# Mutating a minibinder against an iridovirus deoxynucleoside kinase

The surface covered by the binder on the deoxynucleoside kinase of Singapore grouper iridovirus was built from helices and loops, with aromatic and aliphatic side chains lying among charged ones. The binder was a helical miniprotein of 63 residues.

Target sequence: MALPFLISVSGNIGAGKSSLLAALAKRGYYVQPEDFTKWGPLFNLALAEPKRYKFSSQLKILMVQMDLQREHRNGTRPLVILERASDCVLGFGKVAYDMGLMHVEEYRMLEDIHAKLDAKVDLKILLDTPPDVCRVRIGNRDREFEQAISNEYLTALHAQFIDAADVKLSGLPPKEEVVENFIKLLAQYNL

Starting binder sequence: MDDYYDDYKNPELDEAVDRFLDQIFEKKSKGLSKKEKKKYRRRRNSKKVRRKARKIVIFLFRL

Modelled complex:
């Protein structure tokens, strides 16, 4: 029996990640979305009081994602495509720390917990769409949505996603071409 | 497939999405009549608009 091969797909909002993952699912690939339903009460508390619950909510997300990765590692599916890996929490956390929303010792704890408990993915793919294009795509039919997320935030996150990725896939082409390029990339890994 | 998050019930997320959309609506609706504001609010509450707003709110939450 072949060991599961775990791929993660990272990227900013507006990069085209949801469209890519939906298209792959329609092609018969097993796609595991982020399971925000398991973020629990801390997600709700952080929506109301983000500064107070930033660390604890991110720790919960980290543990949920590491458990999900471990479940698939120990499962029987030969290929799993995950919406983001656990290390994305470290990327979001670094930006939060840089912006004064998380204490450095809290961020170090996230790093330490991840290093000790992570069930690593085999290949981390970034859907690489420039932050300014992401912002335009967010506001595709409504310019108010375009301005809802700062360029500074998207740029900082993009740098974190680049740093964490094993390989980049351009998000600039049309959706159908991005899907075909993703599948071609899988063929390079005999997938 | 694109809207698989639409079936998940989370009142706190729904309230956060409503607050986000209300901020956008208030900004855009300046100078509109009561009838125009009501029509605009119905469009803001469409399934497609709410799905996009949920994604933005969840993404912003990660910060």
């Amino acid at each position: 029996m072949a060991l599961p091969f775990l791929i993660s797909v990272s990227g900013n909002i507006g990069a085209g990640k949801s469209s890519l993952l939906a298209a792959l699912a329609k092609r018969g690939y097993y796609v595991q979305p982020e399971d925000f339903t398991k973020w629990g009460p801390l997600f709700n508390l952080a929506l109301a009081e983000p500064k107070r619950y930033k660390f604890s909510s991110q720790l919960k997300i980290l543990m949920v994602q590491m458990d999900l990765q471990r479940e698939h590692r120990n499962g029987t599916r030969p290929l799993v495509i995950l919406e983001r890996a656990s290390d994305c929490v470290l990327g979001f956390g670094k930006v939060a720390y840089d912006m004064g929303l998380m204490h450095v010792e809290e961020y170090r704890m996230l790093e330490d917990i991840h290093a000790k408990l992570d069930a690593k993915v085999d290949l981390k793919i970034l859907l690489d769409t420039p932050p300014d294009v992401c912002r335009v795509r967010i506001g595709n039919r409504d310019r108010e949505f375009e301005q809802a997320i700062s360029n500074e935030y998207l740029t900082a996150l993009h740098a974190q996603f680049i740093d964490a990725a094993d390989v980049k896939l351009s998000g600039l082409p049309p959706k159908e071409e991005v899907v075909e390029n993703f599948i071609k990339l899988l063929a390079q890994y005999n997938l | 497939m694109d809207d698989y998050y639409d079936d998940y019930k989370n009142p706190e997320l729904d309230e956060a999405v409503d607050r986000f959309l209300d901020q956008i609506f208030e900004k855009k609706s300046k100078g509109l009549s009561k009838k125009e504001k009501k029509k605009y609010r119905r469009r803001r509450n469409s399934k497609k608009v709410r799905r996009k707003a949920r994604k933005i709110v969840i993404f912003l939450f990660r910060l």

All structures were models, and every effect on binding was a computed estimate that has not been tested by experiment. In each round, mutations were made in the binder and compared with the best design so far, called the parent sequence.

## Round 1: glutamine 23 to lysine

Binder Gln23, in the second helix, had no lasting contact with the target. The mutation was computed to be favorable and entered the parent sequence. Lys23 made no steady contact either, but elsewhere binder Arg43 and Lys52 formed salt bridges with target Glu144 and Asp142, respectively. Any benefit was presumably indirect.

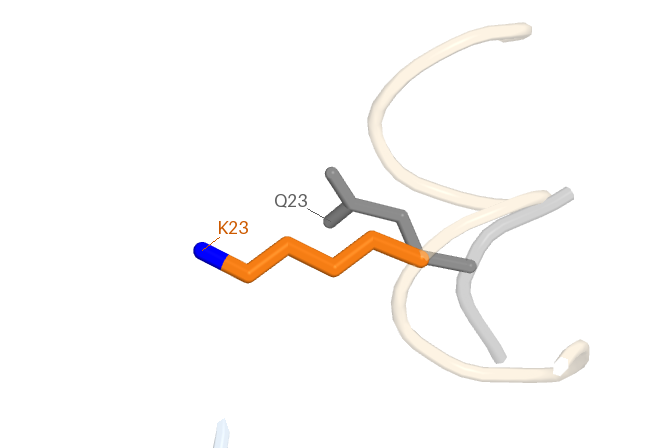
Glutamine 23 to lysine, with the old side chain gray and the new one orange; target residues, blue in the close-ups, are too distant to appear here. Only one of the repeated predictions is pictured each time, with dashes for its possible hydrogen bonds; the text follows the consensus of the predictions, so the two can differ.

## Round 2: lysine 28 to leucine, phenylalanine 61 to arginine, leucine 63 to glycine

Binder Lys28 formed a salt bridge with target Glu144. Near the binder's C-terminus, Phe61 lay against target Phe43 and Leu47, and Leu63 against target Phe92, Val95, Tyr153 and Leu157.

The variant ranked far lower and was discarded. The model could not place it reliably on the target. Putting a charge on a hydrophobic patch at position 61 was a plausible cause, though the three mutations were not separated.

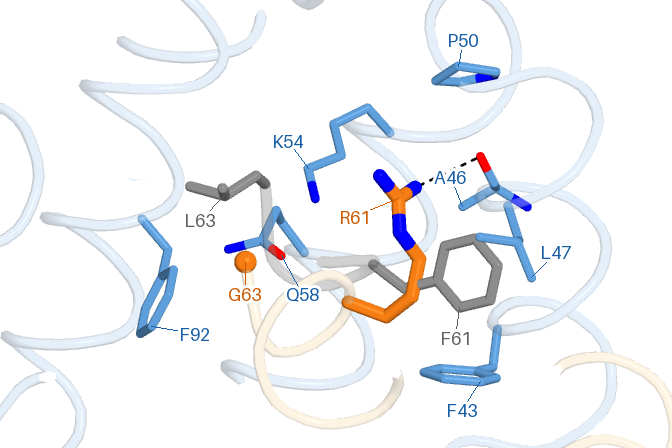
Phenylalanine 61 to arginine and leucine 63 to glycine, with target Phe43, Leu47, Lys54 and Phe92.

## Round 3: tyrosine 4 to glutamine, phenylalanine 20 to asparagine, valine 57 to isoleucine

Binder Tyr4 only grazed target Glu34, as Val57 did target Leu47, while binder Phe20 rested on target Phe145 and Ala148. Together the mutations were predicted to impair binding severely, and none was kept. No dependable bound arrangement emerged. A small polar asparagine may have suited the nonpolar surroundings of position 20 poorly.

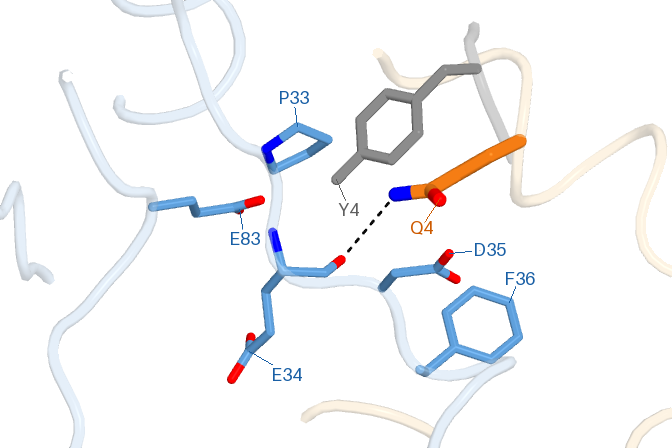
Tyrosine 4 to glutamine, near target Pro33, Glu34 and Phe36.

## Round 4: isoleucine 24 to leucine, lysine 48 to arginine

Binder Ile24 touched target Glu144, and binder Lys48, in the fourth helix, sat near the like charge of target Arg141. This pair outperformed the parent sequence in silico and was adopted.

Leu24 extended its contact to target Phe145 and Ala148. Arg48 lay against target Arg141 and formed a salt bridge with Asp142, although binder Lys28 lost its bridge to target Glu144. Leucine's different branching and arginine's broad guanidinium group could both have helped.

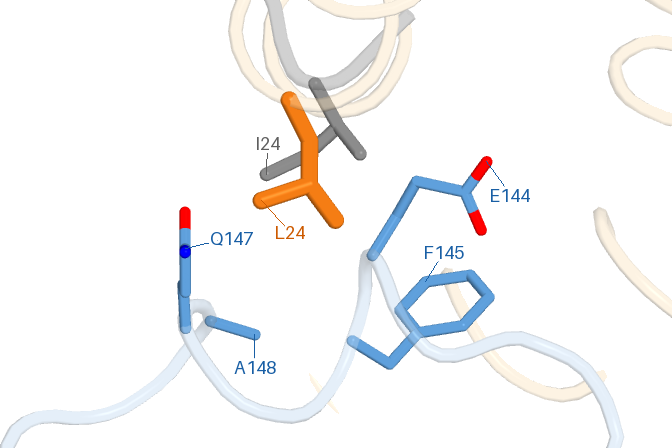
Isoleucine 24 to leucine, beside target Glu144, Phe145, Gln147 and Ala148.

## Round 5: glutamate 15 to glutamine, isoleucine 56 to valine

Binder Glu15 had no steady partner, whereas Ile56 nestled among target Ile13, Phe145, Ala148 and Ile149. The ranking was essentially unchanged, so the parent sequence stood. Gln15 stayed free, and Val56 lost Ala148 but kept the other neighbors. The site seemed to tolerate a slightly smaller hydrophobic residue.

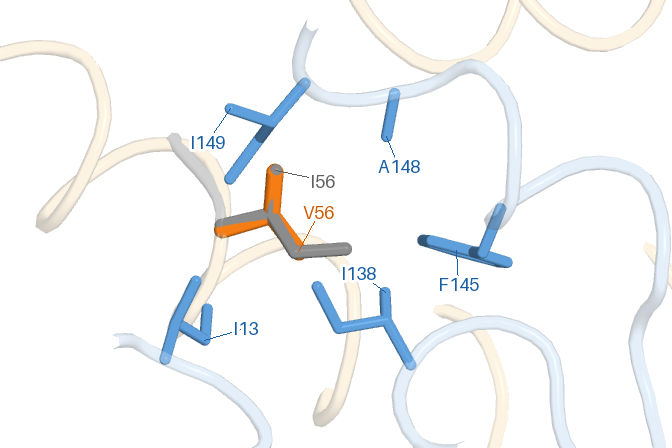
Isoleucine 56 to valine, among target Ile13, Phe145, Ala148 and Ile149.

## Round 6: arginine 48 to glutamate

Binder Arg48 lay along target Arg141 and paired with Asp142. Reversing its charge was computed to be unfavorable, and arginine was retained. Glu48 held on to neither residue, and binder Phe25 lost contact with target Glu144 and Phe145. This single mutation suggested that pairing with Asp142 outweighed any repulsion from Arg141.

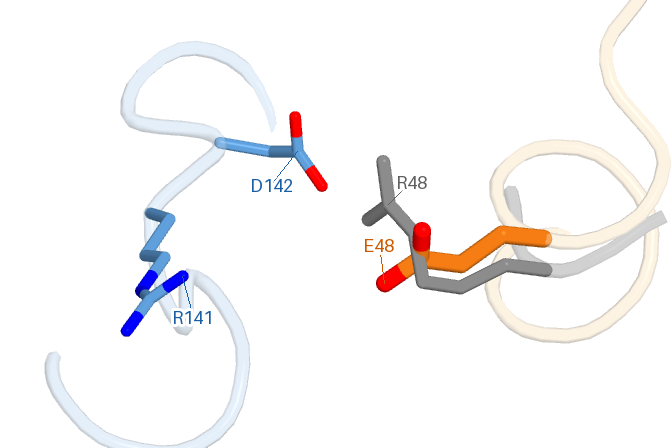
Arginine 48 to glutamate, with target Arg141 and Asp142.

## Round 7: phenylalanine 20 to leucine, arginine 62 to glycine, leucine 63 to glycine

Binder Phe20 rested on target Phe145 and Ala148. Binder Arg62 formed a salt bridge with target Glu34 and touched Trp39, Ile61 and Phe92, but lay close to the positive Arg84. Binder Leu63 met the hydrophobic group around target Phe92 and Tyr153.

By the model, the variant was more likely to bind, and it became the parent sequence. Leu20 and Gly62 only brushed the target. However, the backbones of binder Gly63 and Leu60 hydrogen-bonded to target Arg84 and Tyr153, respectively, and binder Phe61 reached target Pro50. A smaller, flexible tail may have settled better while escaping charge repulsion. Gly63 had also appeared in round 2, so it was unlikely to explain that result alone.

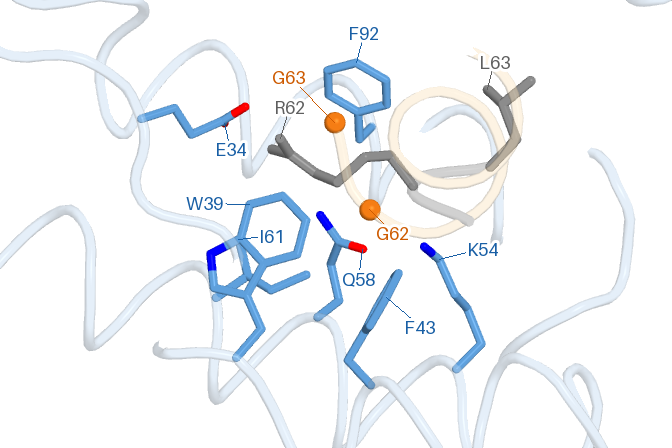
Arginine 62 and leucine 63 to glycine, with target Glu34, Trp39, Lys54 and Phe92.

## Round 8: glutamate 15 to glutamine, arginine 19 to isoleucine

Binder Glu15 was still unengaged, while Arg19 donated a hydrogen bond to the backbone of target Leu47. The variant underperformed badly in silico and was dropped.

The binder shifted, with Ile19 against target Asn44, Leu47 and Ala48. Gln15 hydrogen-bonded to Asn44, and binder Asn10 ceased to. Since Gln15 had been tolerated in round 5, suspicion fell on isoleucine, whose side chain cannot form a hydrogen bond.

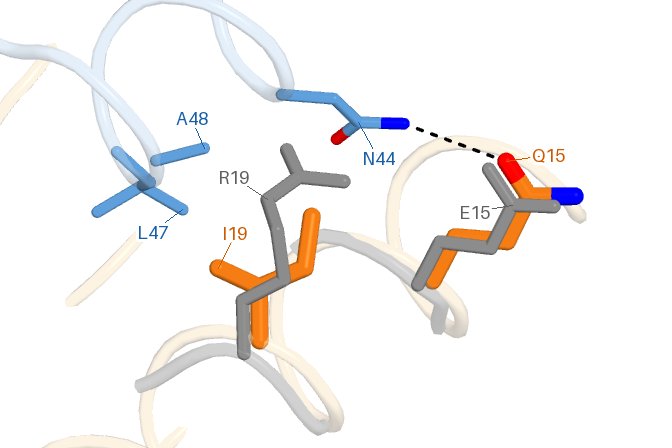
Arginine 19 to isoleucine and glutamate 15 to glutamine, with the old binder overlaid on the new pose near target Asn44, Leu47 and Ala48.

## Round 9: methionine 1 to leucine, aspartate 7 to glutamine, asparagine 10 to serine

Binder Met1 and Asp7 lacked stable contacts, and Asn10 hydrogen-bonded to target Asn44. The mutations were computed to be about neutral and were not carried forward. Leu1 reached target Leu21 and Pro33, Gln7 remained free, and Ser10 preserved the hydrogen bond. Either small polar residue apparently served at position 10.

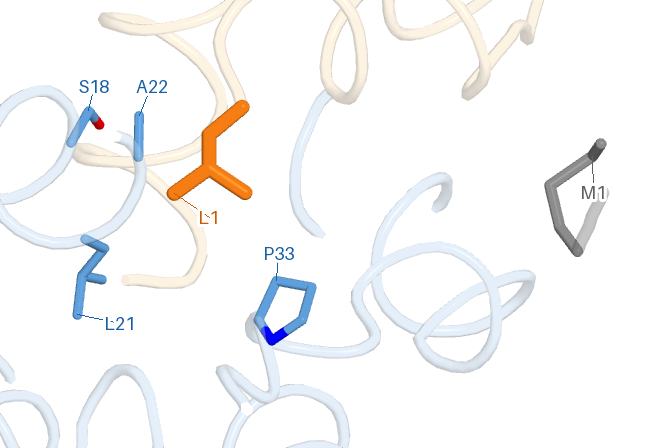
Methionine 1 to leucine, with the old binder overlaid on the new pose near target Leu21 and Pro33.

## Round 10: tyrosine 4 to methionine, phenylalanine 25 to leucine, arginine 43 to lysine

Binder Tyr4 had no steady contact, Phe25 covered target Glu144 and Phe145, and binder Arg43 bridged to target Asp142 and Glu144. The variant ranked level with the parent sequence, which remained in place.

Met4 met target Pro33, Asp35 and Phe36, Leu25 lost Phe145, and Lys43 kept both salt bridges. Gains and losses may have offset each other.

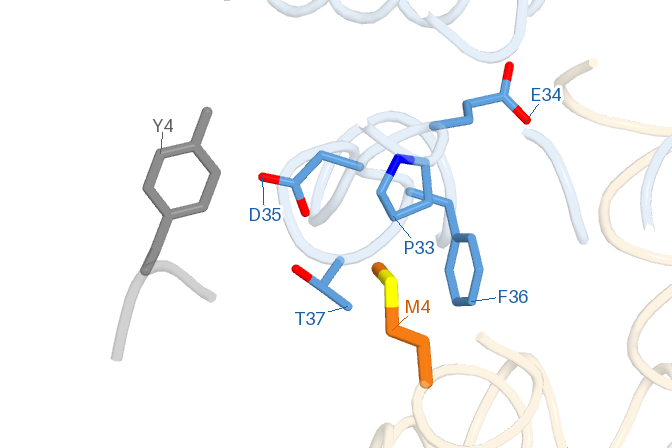
Tyrosine 4 to methionine, with the old binder overlaid on the new pose near target Pro33, Asp35 and Phe36.

## Round 11: asparagine 10 to aspartate, arginine 48 to lysine, phenylalanine 61 to glutamine

Binder Asn10 bonded to target Asn44, Arg48 paired with target Asp142, and Phe61 lay on target Phe43, Leu47 and Pro50. These mutations were predicted to impair binding and were set aside.

Asp10 kept the hydrogen bond. Lys48 lost the salt bridge while remaining near target Arg141, and Gln61 lost Pro50. Either loss could have mattered, and the first suggested that position 48 needed arginine's reach as well as its charge.

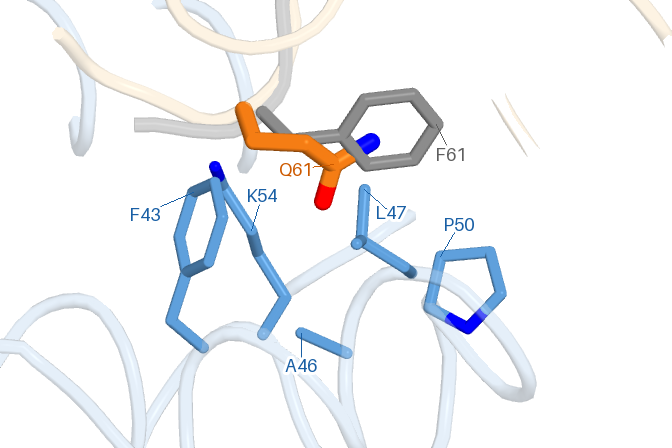
Phenylalanine 61 to glutamine, with target Phe43, Leu47 and Pro50.

## Round 12: arginine 19 to methionine, valine 49 to methionine, lysine 52 to valine

Binder Arg19 hydrogen-bonded to the target backbone at Leu47, and Lys52 did so at Ile138 and Asn140. Binder Val49 and Lys52 both touched target Phe145. The model judged the variant much less likely to bind, and it was rejected.

Met49 and Val52 still met Phe145, but Met19 had no steady partner, and the hydrogen bonds from positions 19 and 52 vanished. Nonpolar contact probably could not replace those anchors.

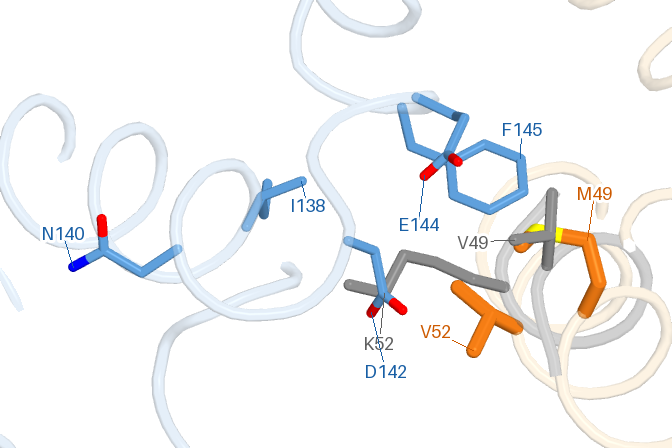
Lysine 52 to valine and valine 49 to methionine, with target Ile138, Asn140, Asp142 and Phe145.

## Round 13: methionine 1 to leucine, leucine 13 to methionine, lysine 27 to proline

Binder Leu13 touched target Leu47, while Met1 and Lys27 had no lasting contacts. The combination was predicted to improve binding and became the parent sequence.

Leu1 met target Pro33, and Met13 spread across target Phe36, Phe43 and Leu47. Leu1 had been part of a neutral variant in round 9, which made the long, flexible Met13 the more appealing explanation. Pro27 stayed off the target but might have acted through the binder's shape.

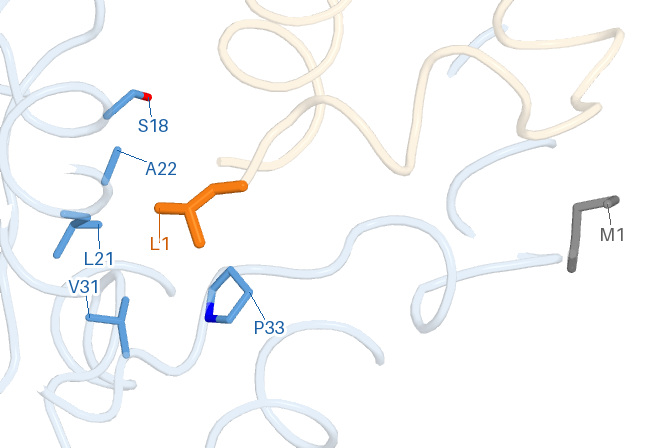
Methionine 1 to leucine, with the old binder overlaid on the new pose near target Leu21, Val31 and Pro33.

## Round 14: glutamate 26 to glycine, lysine 28 to leucine, lysine 55 to arginine

Binder Glu26 was free, Lys28 leaned on target Glu144, and Lys55 skimmed target Ile13 and Ser18. The variant ranked lower and was not kept. Gly26 made no steady contact, Leu28 scarcely reached Glu144, and Arg55 approached the positive target residues Lys17 and Arg84. Repulsion there, or glycine loosening the second helix, could have been responsible.

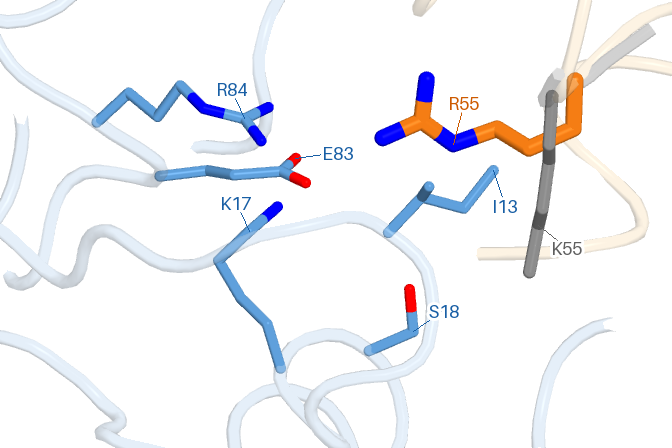
Lysine 55 to arginine, near target Ile13, Lys17, Ser18 and Arg84.

## Round 15: phenylalanine 25 to methionine, glycine 63 to serine

Binder Phe25 covered target Glu144 and Phe145, and the Gly63 backbone bonded to target Arg84. The pair was computed to be unfavorable, leaving the parent sequence unchanged.

Ser63 kept that bond, added one to target Glu34 and touched Trp39. Met25 lost Phe145, but so had leucine in the neutral round 10, so the contacts gave no clear explanation.

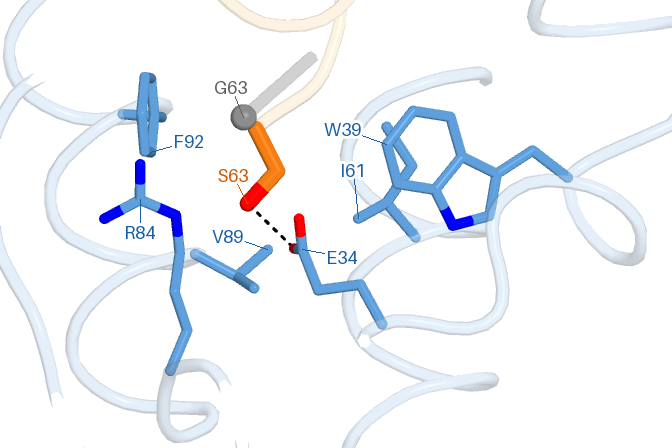
Glycine 63 to serine, with target Glu34, Trp39 and Arg84.

## Round 16: alanine 16 to proline, arginine 19 to methionine, isoleucine 56 to valine

Binder Ala16 touched target Leu47, Arg19 bonded to that residue's backbone, and Ile56 sat among target Ile13, Phe145, Ala148 and Ile149. This variant underperformed in silico and was discarded.

Val56 kept those neighbors. Pro16 touched target Asn44 and Leu47, and Met19 met Leu47 without a hydrogen bond, while binder Asn10 and Glu12 let go of Asn44. The missing bonds, or proline distorting the second helix, were likely causes.

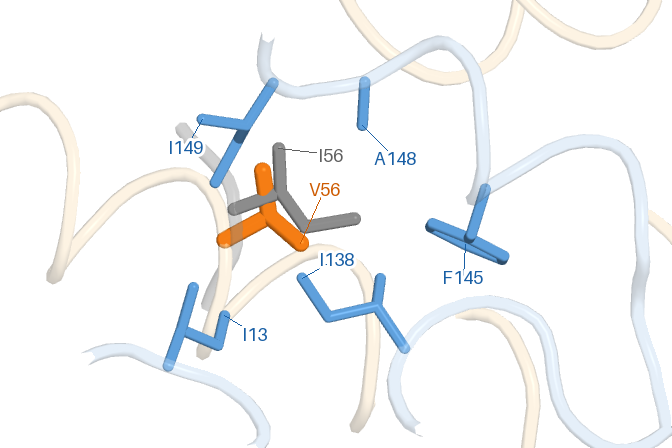
Isoleucine 56 to valine, with target Ile13, Ile138, Phe145 and Ile149.

## Round 17: asparagine 10 to isoleucine, leucine 24 to isoleucine, phenylalanine 25 to leucine

Binder Asn10 hydrogen-bonded to target Asn44. Leu24 and Phe25 shared target Glu144 and Phe145, with Leu24 also reaching Gln147 and Ala148. By the model, the variant was less likely to bind, and it was not adopted.

Ile10 touched Asn44 without bonding to it, Ile24 lost Glu144 and Gln147, and Leu25 lost Phe145. Binder Tyr40 also released target Glu144. Several small losses probably added up.

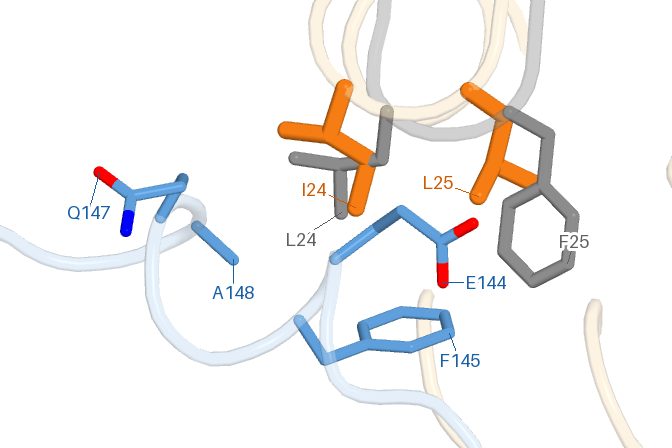
Leucine 24 to isoleucine and phenylalanine 25 to leucine, with target Glu144, Phe145, Gln147 and Ala148.

## The resulting design

The best design came from round 13 and carried the mutations of rounds 1, 4, 7 and 13. It ranked far higher than the starting binder, and its interface was predicted with confidence.

Final binder sequence: LDDYYDDYKNPEMDEAVDRLLDKLFEPKSKGLSKKEKKKYRRRRNSKRVRRKARKIVIFLFGG

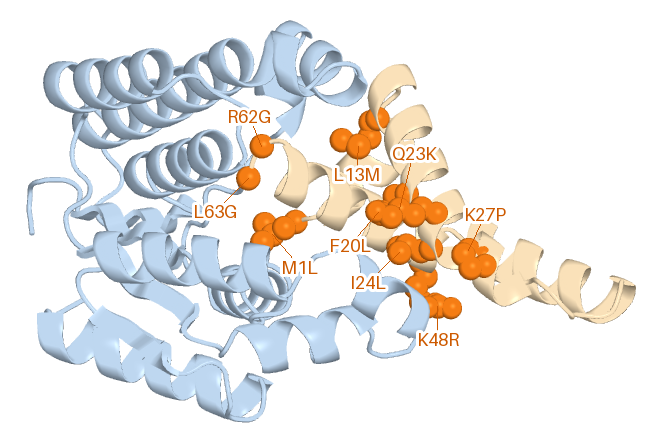
The final complex, with the target pale blue, the binder pale orange and side chains that differ from the start as orange spheres.

## What the predictions favored on this target

The predictions favored hydrophobic cover for two target patches. Binder Met13 and Phe61 served the one around target Phe43 and Leu47, while Leu24, Phe25 and Ile56 (or valine) served the one around target Phe145. Binder Phe59 sat among target Ile13, Phe92, Tyr153 and Leu157, and binder Tyr5 and Tyr8 covered target Phe36, but these three were never mutated.

The favored polar anchors were arginine at binder position 48 and either arginine or lysine at 43, facing the target's acidic Asp142 and Glu144 region. Binder Arg19 and Lys52 held the target backbone, and a small polar residue at 10 met target Asn44. Glycines at binder positions 62 and 63 accompanied a predicted gain.

The clearest thing to avoid was an acidic residue at binder position 48. Evidence from combined mutations also argued against nonpolar residues at 10, 19 and 52, polar ones at 20 and 61, proline at 16, and arginine at 55 beside the target's Lys17 and Arg84.